The target is a YolD-like protein.

Target sequence: MNEHLKRGNLLWEGSRMFLPEHKEALLKQKEEEQKVPKPELDEQAFQEIGLVILDALNHTLPVRIDYWTLGNIKQAGGLVDRVNQREQQIHLETANGSLTLNFSDLINAELL

Starting minibinder: SEDDDAEEELEEIIRMMVRLGRKMRRRLRRRGGISPEELEEKVMRRLEPFLRYFLEQMGIEVSEEEFSELMARVFREFRRDQ

In silico complex, binder last:
Amino acid sequence: MNEHLKRGNLLWEGSRMFLPEHKEALLKQKEEEQKVPKPELDEQAFQEIGLVILDALNHTLPVRIDYWTLGNIKQAGGLVDRVNQREQQIHLETANGSLTLNFSDLINAELL
Amino acid sequence: SEDDDAEEELEEIIRMMVRLGRKMRRRLRRRGGISPEELEEKVMRRLEPFLRYFLEQMGIEVSEEEFSELMARVFREFRRDQ
Repeated sequence: MNEHLKRGNLLWEGSRMFLPEHKEALLKQKEEEQKVPKPELDEQAFQEIGLVILDALNHTLPVRIDYWTLGNIKQAGGLVDRVNQREQQIHLETANGSLTLNFSDLINAELL
Repeated sequence: SEDDDAEEELEEIIRMMVRLGRKMRRRLRRRGGISPEELEEKVMRRLEPFLRYFLEQMGIEVSEEEFSELMARVFREFRRDQ
């Protein structure tokens, strides 16, 4: 039997295929099993990330950031609020609030 | 009902979009030299790729017509919550 009885909304259908509590537990287990060391970027890759972030800051453009945290690689989309050179951090405003990322944890940046 | 739940999720996305749009507007306004109409247009244009990103991250597929309707809802809410 098709469990998504209210067909016509892809958002609803997707939610029903993955129970929130079960999906969250499986994802957390996978994260623990796949911990990785912090990737080391060459100087060219790091400079390219910096250029994207500064472009996003200077022109108020949405950006996607890949970053390392606690053995995991994560992604956040947001608006660059500030680049703090003294603290070597960026401040990204996301849909879920502010996110502060160290320069050294950045893996990739891409304008949306 | 299930239709109400789906609509509530879309409302959440729209609220997130409006929140980010308000922050974009504040940033662009502080730079100066931009009219209110030009500012609003610039914000809405920049929100478009944001909406595509969020829909993709949530696994939601929409037609271009549905996407345009969602952007229109964002625009309406953006103006309403001044």

Every structure and binding outcome here is a computational prediction, not a measurement.

## Mutant 1: E61D

The starting design is our first parent. E61D shortens a binder loop residue that has no lasting contact with the target. Our calculations indicate that it is about neutral toward complex formation. The binder shifts, but D61 finds no partner either, and the parent stays.

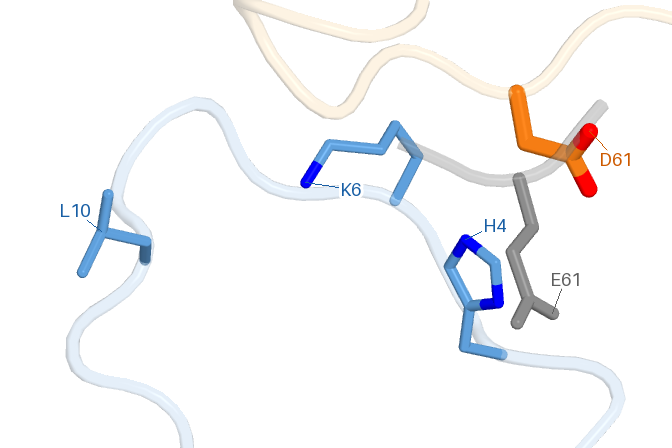
E61D near target H4, K6 and L10, with the old side chain gray, the new one orange and target residues blue. These views use one predicted model apiece and draw its polar contacts as dashes; some don't hold up in repeat predictions, and the text doesn't count them.

## Mutant 2: R46T

On binder helix 2, R46 hydrogen-bonds to the backbone of target H59 and rests against target L61 and P62. The R46T substitution is predicted to reduce affinity sharply. No reliable binding arrangement emerges, perhaps because short, branched threonine cannot reach that target loop and sits poorly in a helix.

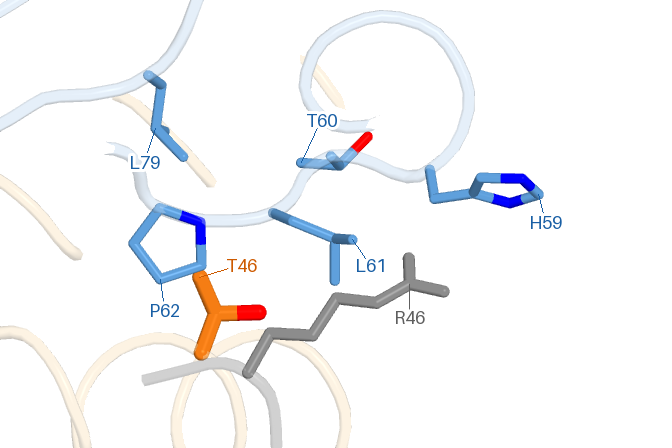
R46T with target H59, T60, L61, P62 and L79.

## Mutant 3: E61L

E61L makes the unengaged loop position hydrophobic. When it is applied, binding should persist about unchanged. L61 also stays free. As the binder shifts, its R27 meets target T60 while its M24 leaves target P62, possibly an even trade.

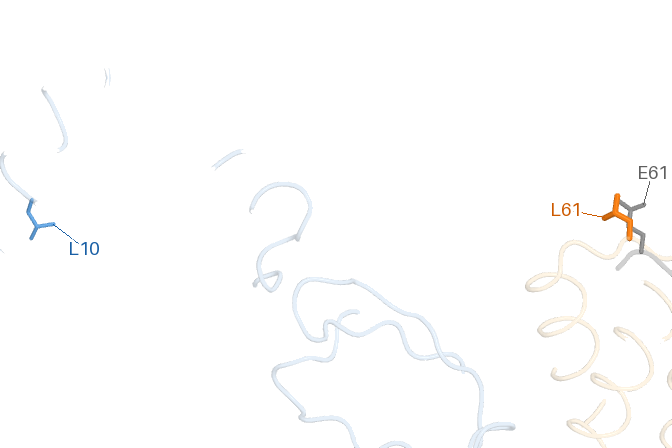
E61L near target L10.

## Mutant 4: Q57S

Q57, on binder helix 2, hydrogen-bonds to target Q75. Q57S is predicted to leave a roughly equal binder. The shorter serine loses the contact, suggesting that this hydrogen bond contributes little.

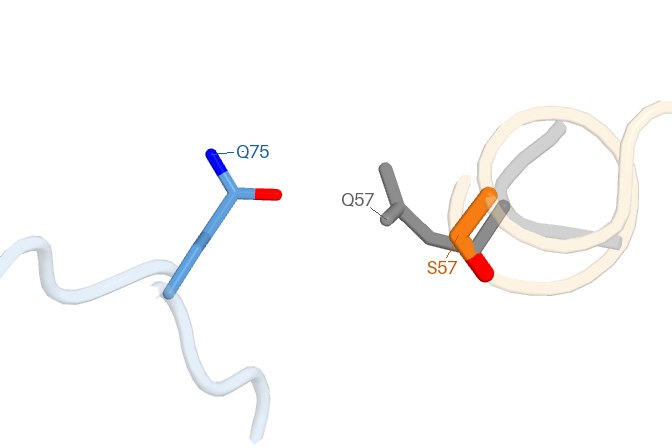
Q57S beside target Q75.

## Mutant 5: E7D/R46K/I60R

In the parent, E7 on helix 1 grazes target N9, R46 holds the target's H59 loop, and loop residue I60 has no regular partner. Our calculations indicate that E7D/R46K/I60R is about neutral toward complex formation. D7 and R60 are unengaged, while K46 loses the packing but keeps the bond to the target H59 backbone. A long hydrogen-bond donor may be what position 46 needs.

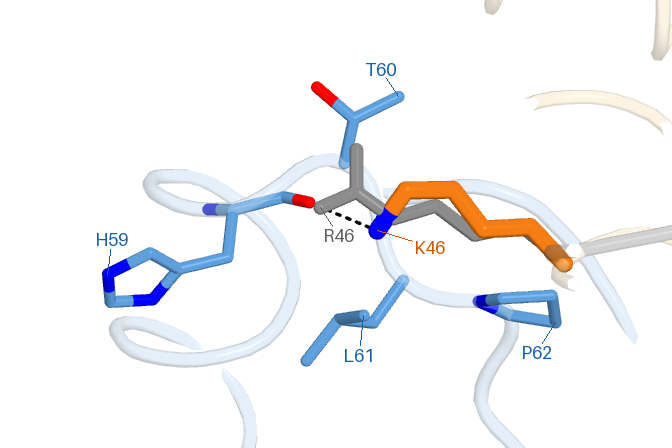
R46K with target H59, T60, L61 and P62.

## Mutant 6: Y53Q/F54P/Q57L

All three sites lie on binder helix 2. Y53 lies against target R64, G77 and L112 and hydrogen-bonds to target Q75 and the G77 backbone. F54 brushes target A95, and Q57 bonds to target Q75. Together, the substitutions are predicted to reduce affinity greatly, and no well-defined complex forms. Proline, which disrupts helices, is a plausible cause, though it is not tested alone.

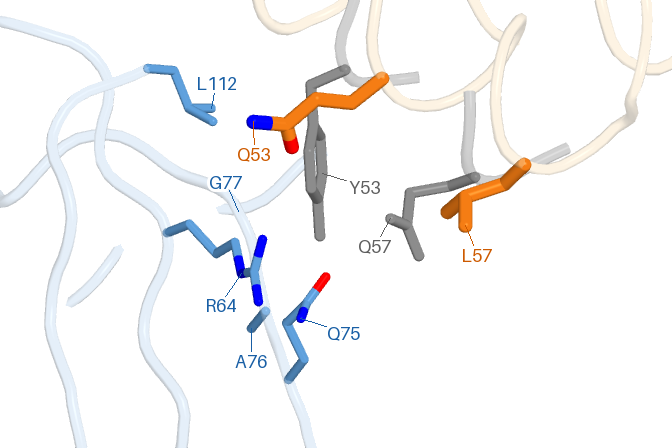
Y53Q and Q57L, overlaid on the parent's pose, with target R64, Q75, A76, G77 and L112.

## Mutant 7: Y53E

Here only the tyrosine spanning target R64, Q75, G77 and L112 changes. When Y53E is applied, contact with the target should strengthen, and this mutant becomes the parent.

E53 gives up the tyrosine's hydrogen bonds but still touches target R64 and L112, and now forms a salt bridge with that arginine. Pairing the charge probably outweighs the lost ring. The binder also repositions: its K23 reaches target L79 and D81 and its R27 meets target T60, while its F50 leaves target L112.

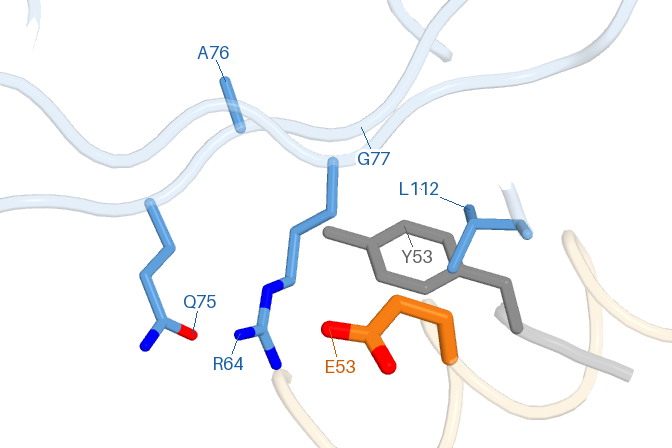
Y53E with target R64, Q75, A76, G77 and L112.

## Mutant 8: P49I

P49, on binder helix 2, sits against target L112. P49I leaves a weaker predicted binder. I49 touches both target P62 and L112, and binder F50 gains target T94. On helix 1, however, R19 loses its bonds to the target T94 and A95 backbone, and K23 its packing against target E93. Extra contact on one helix seems to come at the other's expense.

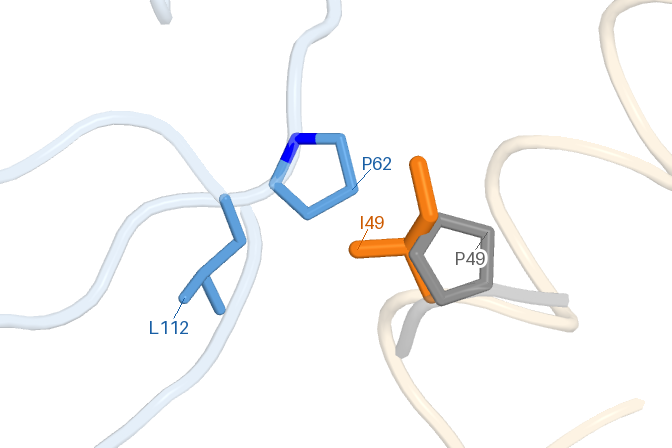
P49I with target P62 and L112.

## Mutant 9: E2S/A6R/E9A

These residues near the start of binder helix 1 only skim the target: E2 at target R16, A6 at target W12, and E9 at target W12 and L19. Our calculations indicate that E2S/A6R/E9A strongly disfavors complex formation.

None of the replacements holds a contact, and in the shifted pose binder R19, R46 and F50 lose contacts with target T94, P62 and A95, respectively. A more positive helix may be unwelcome near target R16, but such faint original contacts hardly explain so large a drop.

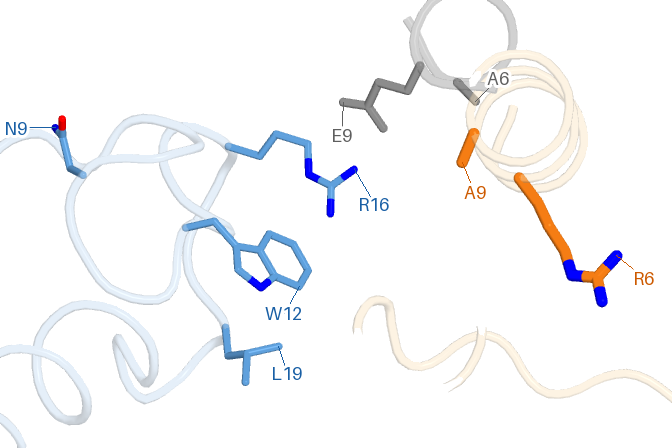
E9A and A6R with target N9, W12, R16 and L19.

## Mutant 10: E53D

Binder E53 pairs with target R64 and lies against both it and target L112. The E53D substitution is predicted to enhance affinity, giving a new parent. D53 keeps the salt bridge and the L112 contact. The shorter acid may have less flexibility to lose on binding, although no new contact accounts for the gain.

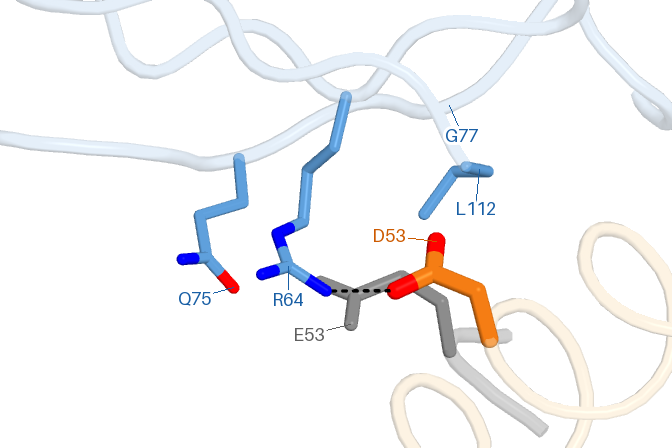
E53D with target R64, Q75, G77 and L112.

## Mutant 11: E56R

E56R reverses a charge on binder helix 2 at a site with no persistent partner. When it is applied, binding should remain much the same. R56 lands near the likewise positive target R64, apparently at little cost, but the parent keeps E56.

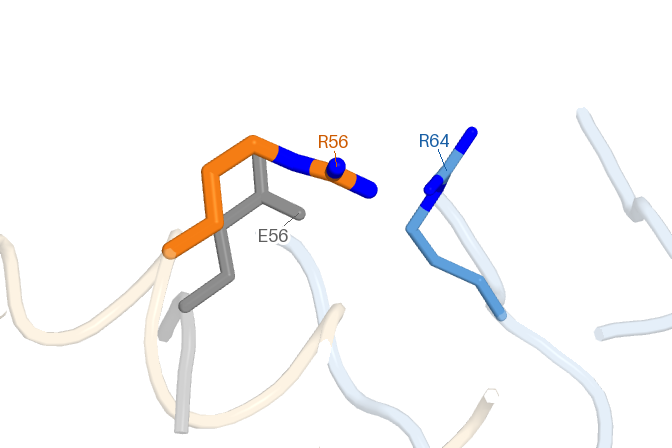
E56R near target R64.

## Mutant 12: R27K/D53E/M58R

On binder helix 1, R27 bonds to the backbone of target L57 and V80, touches target T60 and pairs with target D81. On helix 2, D53 pairs with target R64, and M58 is free. R27K/D53E/M58R is predicted to leave a much weaker binder.

K27 holds target D81 and R58 grazes target N96, but E53 makes no salt bridge, and binder R19 loses its polar links to target E93, T94 and A95. These losses probably matter, though no single substitution can be blamed.

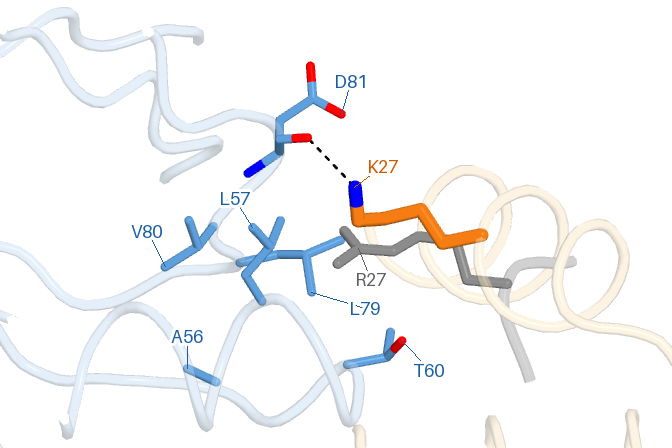
R27K with target A56, L57, T60, L79, V80 and D81.

## Mutant 13: M16Q/R27K/V74I

Binder M16, on helix 1, covers target A95, R27 links target L57, T60, V80 and D81, and V74 on helix 3 is unengaged. Our calculations indicate that M16Q/R27K/V74I is roughly neutral toward complex formation. Q16 still covers target A95, although binder R19 and F50 lose their contacts there. K27 retains target T60 and the D81 salt bridge, so arginine's backbone bonds appear dispensable here.

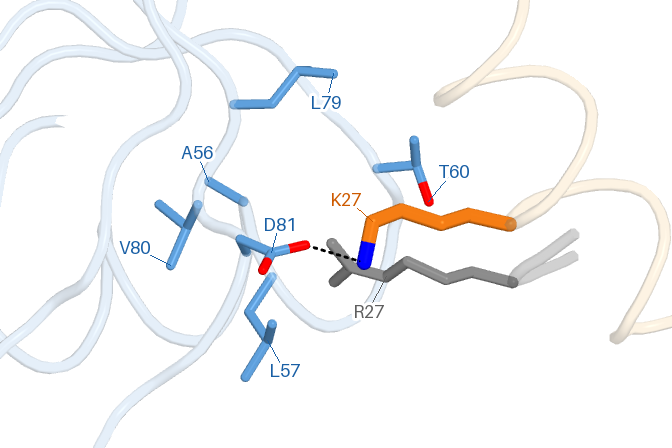
R27K among target A56, L57, T60, L79, V80 and D81.

## Mutant 14: E66D

E66, on binder helix 3, has no consistent target contact. The E66D substitution is predicted to be about neutral with respect to affinity. D66 is equally unengaged and keeps the charge, which likely explains the tolerance.

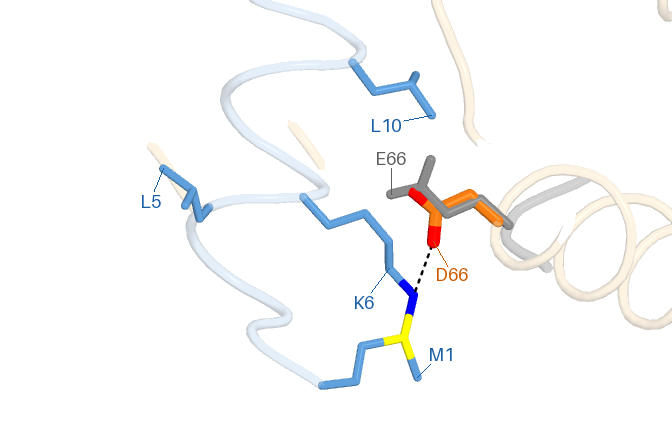
E66D near target M1, L5, K6 and L10.

## Mutant 15: M24L/R46T/E69Y

Binder M24, on helix 1, nestles against target T60 and L79. R46 bonds to the target H59 and T60 backbone, and E69 on helix 3 is free. When M24L/R46T/E69Y is applied, contact with the target should weaken severely. The binder cannot be placed with any certainty. R46T did this alone in an earlier parent, so it is the leading suspect.

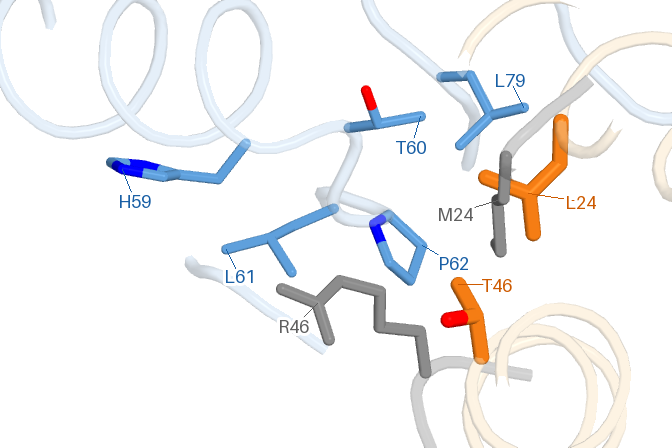
R46T and M24L with target H59, T60, L61, P62 and L79.

## Mutant 16: K23I/R27K/F50L

On binder helix 1, K23 lies over target L79 and E93 and forms salt bridges with target D81 and E93, while R27 also pairs with D81. On helix 2, F50 covers target P62, G77, G78 and A95. K23I/R27K/F50L leaves a stronger predicted binder, which becomes the parent.

I23 keeps the packing without the charge. K27 engages both the side chain and backbone of target D81, and L50 trades target A95 for L79. In the adjusted pose, binder E56 pairs with target R64, and binder R19 meets target G97 while losing its bond to target A95. A snugger hydrophobic fit around target L79 may be responsible, but the credit belongs to the set.

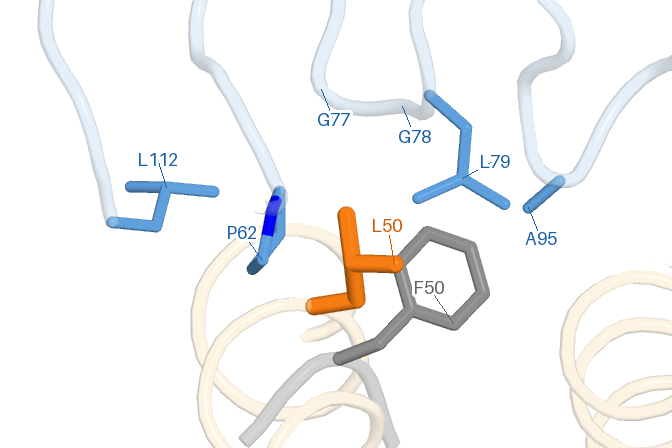
F50L with target P62, G77, G78, L79, A95 and L112.

## Mutant 17: L20Q/R31H/L50E

On binder helix 1, L20 lies along target E93, T94 and A95, and R31 bonds to the target N58 backbone. L50 covers target P62 and G77 through L79. Our calculations indicate that L20Q/R31H/L50E heavily disfavors complex formation. No dependable pose results. Making both leucines polar probably spoils the hydrophobic center, where a glutamate would shed water without gaining a countercharge, though the individual effects are unresolved.

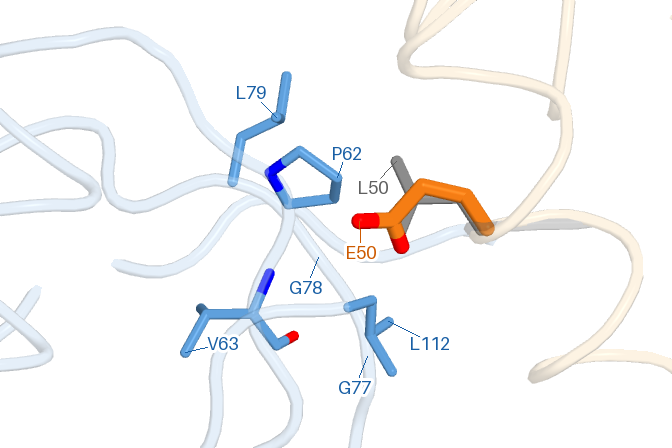
L50E, overlaid on the parent's pose, with target P62, V63, G77, G78, L79 and L112.

## Mutant 18: L50F/E66Y/L70I

Binder L50 touches target P62 and G77 through L79, and in this parent helix 3 also participates, with E66 against target L11 and L70 against target W12. The L50F/E66Y/L70I substitutions are predicted to reduce affinity. F50 swaps target L79 for A95, neither Y66 nor I70 keeps a contact, and binder R19 leaves target G97. The cost could come from the center, from helix 3, or from both.

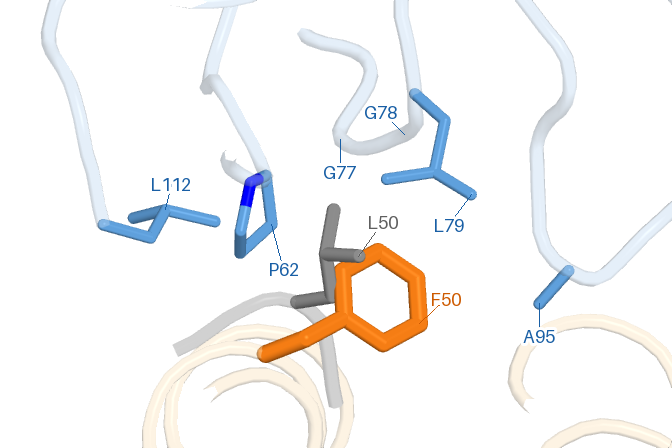
L50F with target P62, G77, G78, L79, A95 and L112.

## Mutant 19: R31L/R46Q/M58Q

Binder R31 bonds to the target backbone at N58, R46 does so at H59 and T60 while touching target P62, and M58 is free. When R31L/R46Q/M58Q is applied, binding should hold about level, so the parent stays. L31 leans on target H59, and Q58 remains unengaged. Q46 keeps the T60 bond and P62 contact, suggesting that reach and hydrogen bonding matter more here than charge.

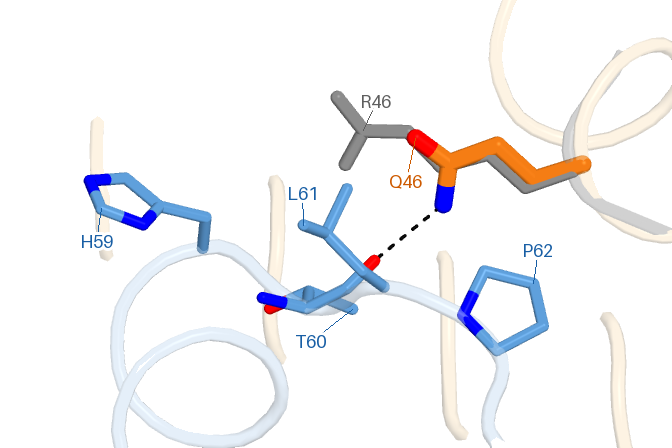
R46Q with target H59, T60, L61 and P62.

## What the predictions favor

The best design is mutant 16, which carries K23I/R27K/F50L/Y53D relative to the start. It is predicted to bind far better, with a confidently modelled interface.

Final sequence: SEDDDAEEELEEIIRMMVRLGRIMRRKLRRRGGISPEELEEKVMRRLEPLLRDFLEQMGIEVSEEEFSELMARVFREFRRDQ

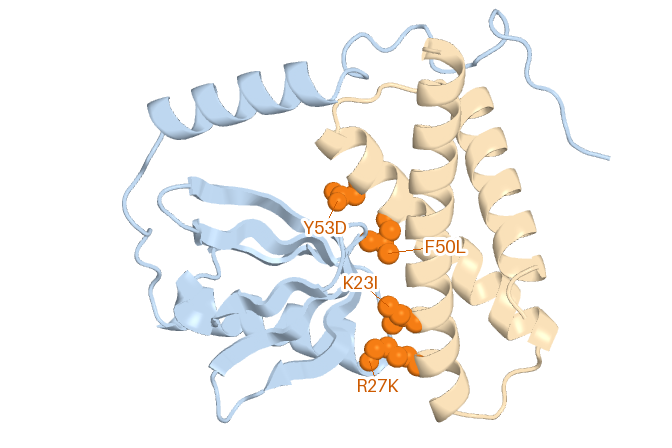
The final complex, with the target pale blue, the binder pale orange and side chains that differ from the start as orange spheres.

The predictions favor a hydrophobic center, with binder L20, I23, M24 and L50 covering target P62, G77 through L79, and E93 through A95. Around it they favor complementary charges: an acid at position 53, preferably aspartate, for target R64, lysine or arginine at 27 for target D81, and R19 for target E93 and the neighboring backbone. Position 46 appears to need a long hydrogen-bond donor for the backbone of target H59 or T60. Arginine serves, and lysine and glutamine are tolerated in combination with other changes. At the edge, binder L10, I60, V62 and L70 gather around target W12.

The models argue against threonine at 46 and isoleucine in place of P49. Less directly, since the evidence comes from combined substitutions, they discourage proline at 54, polar residues at 20 and 50, a more positive start to helix 1, and losing helix 3's contacts with target L11 and W12.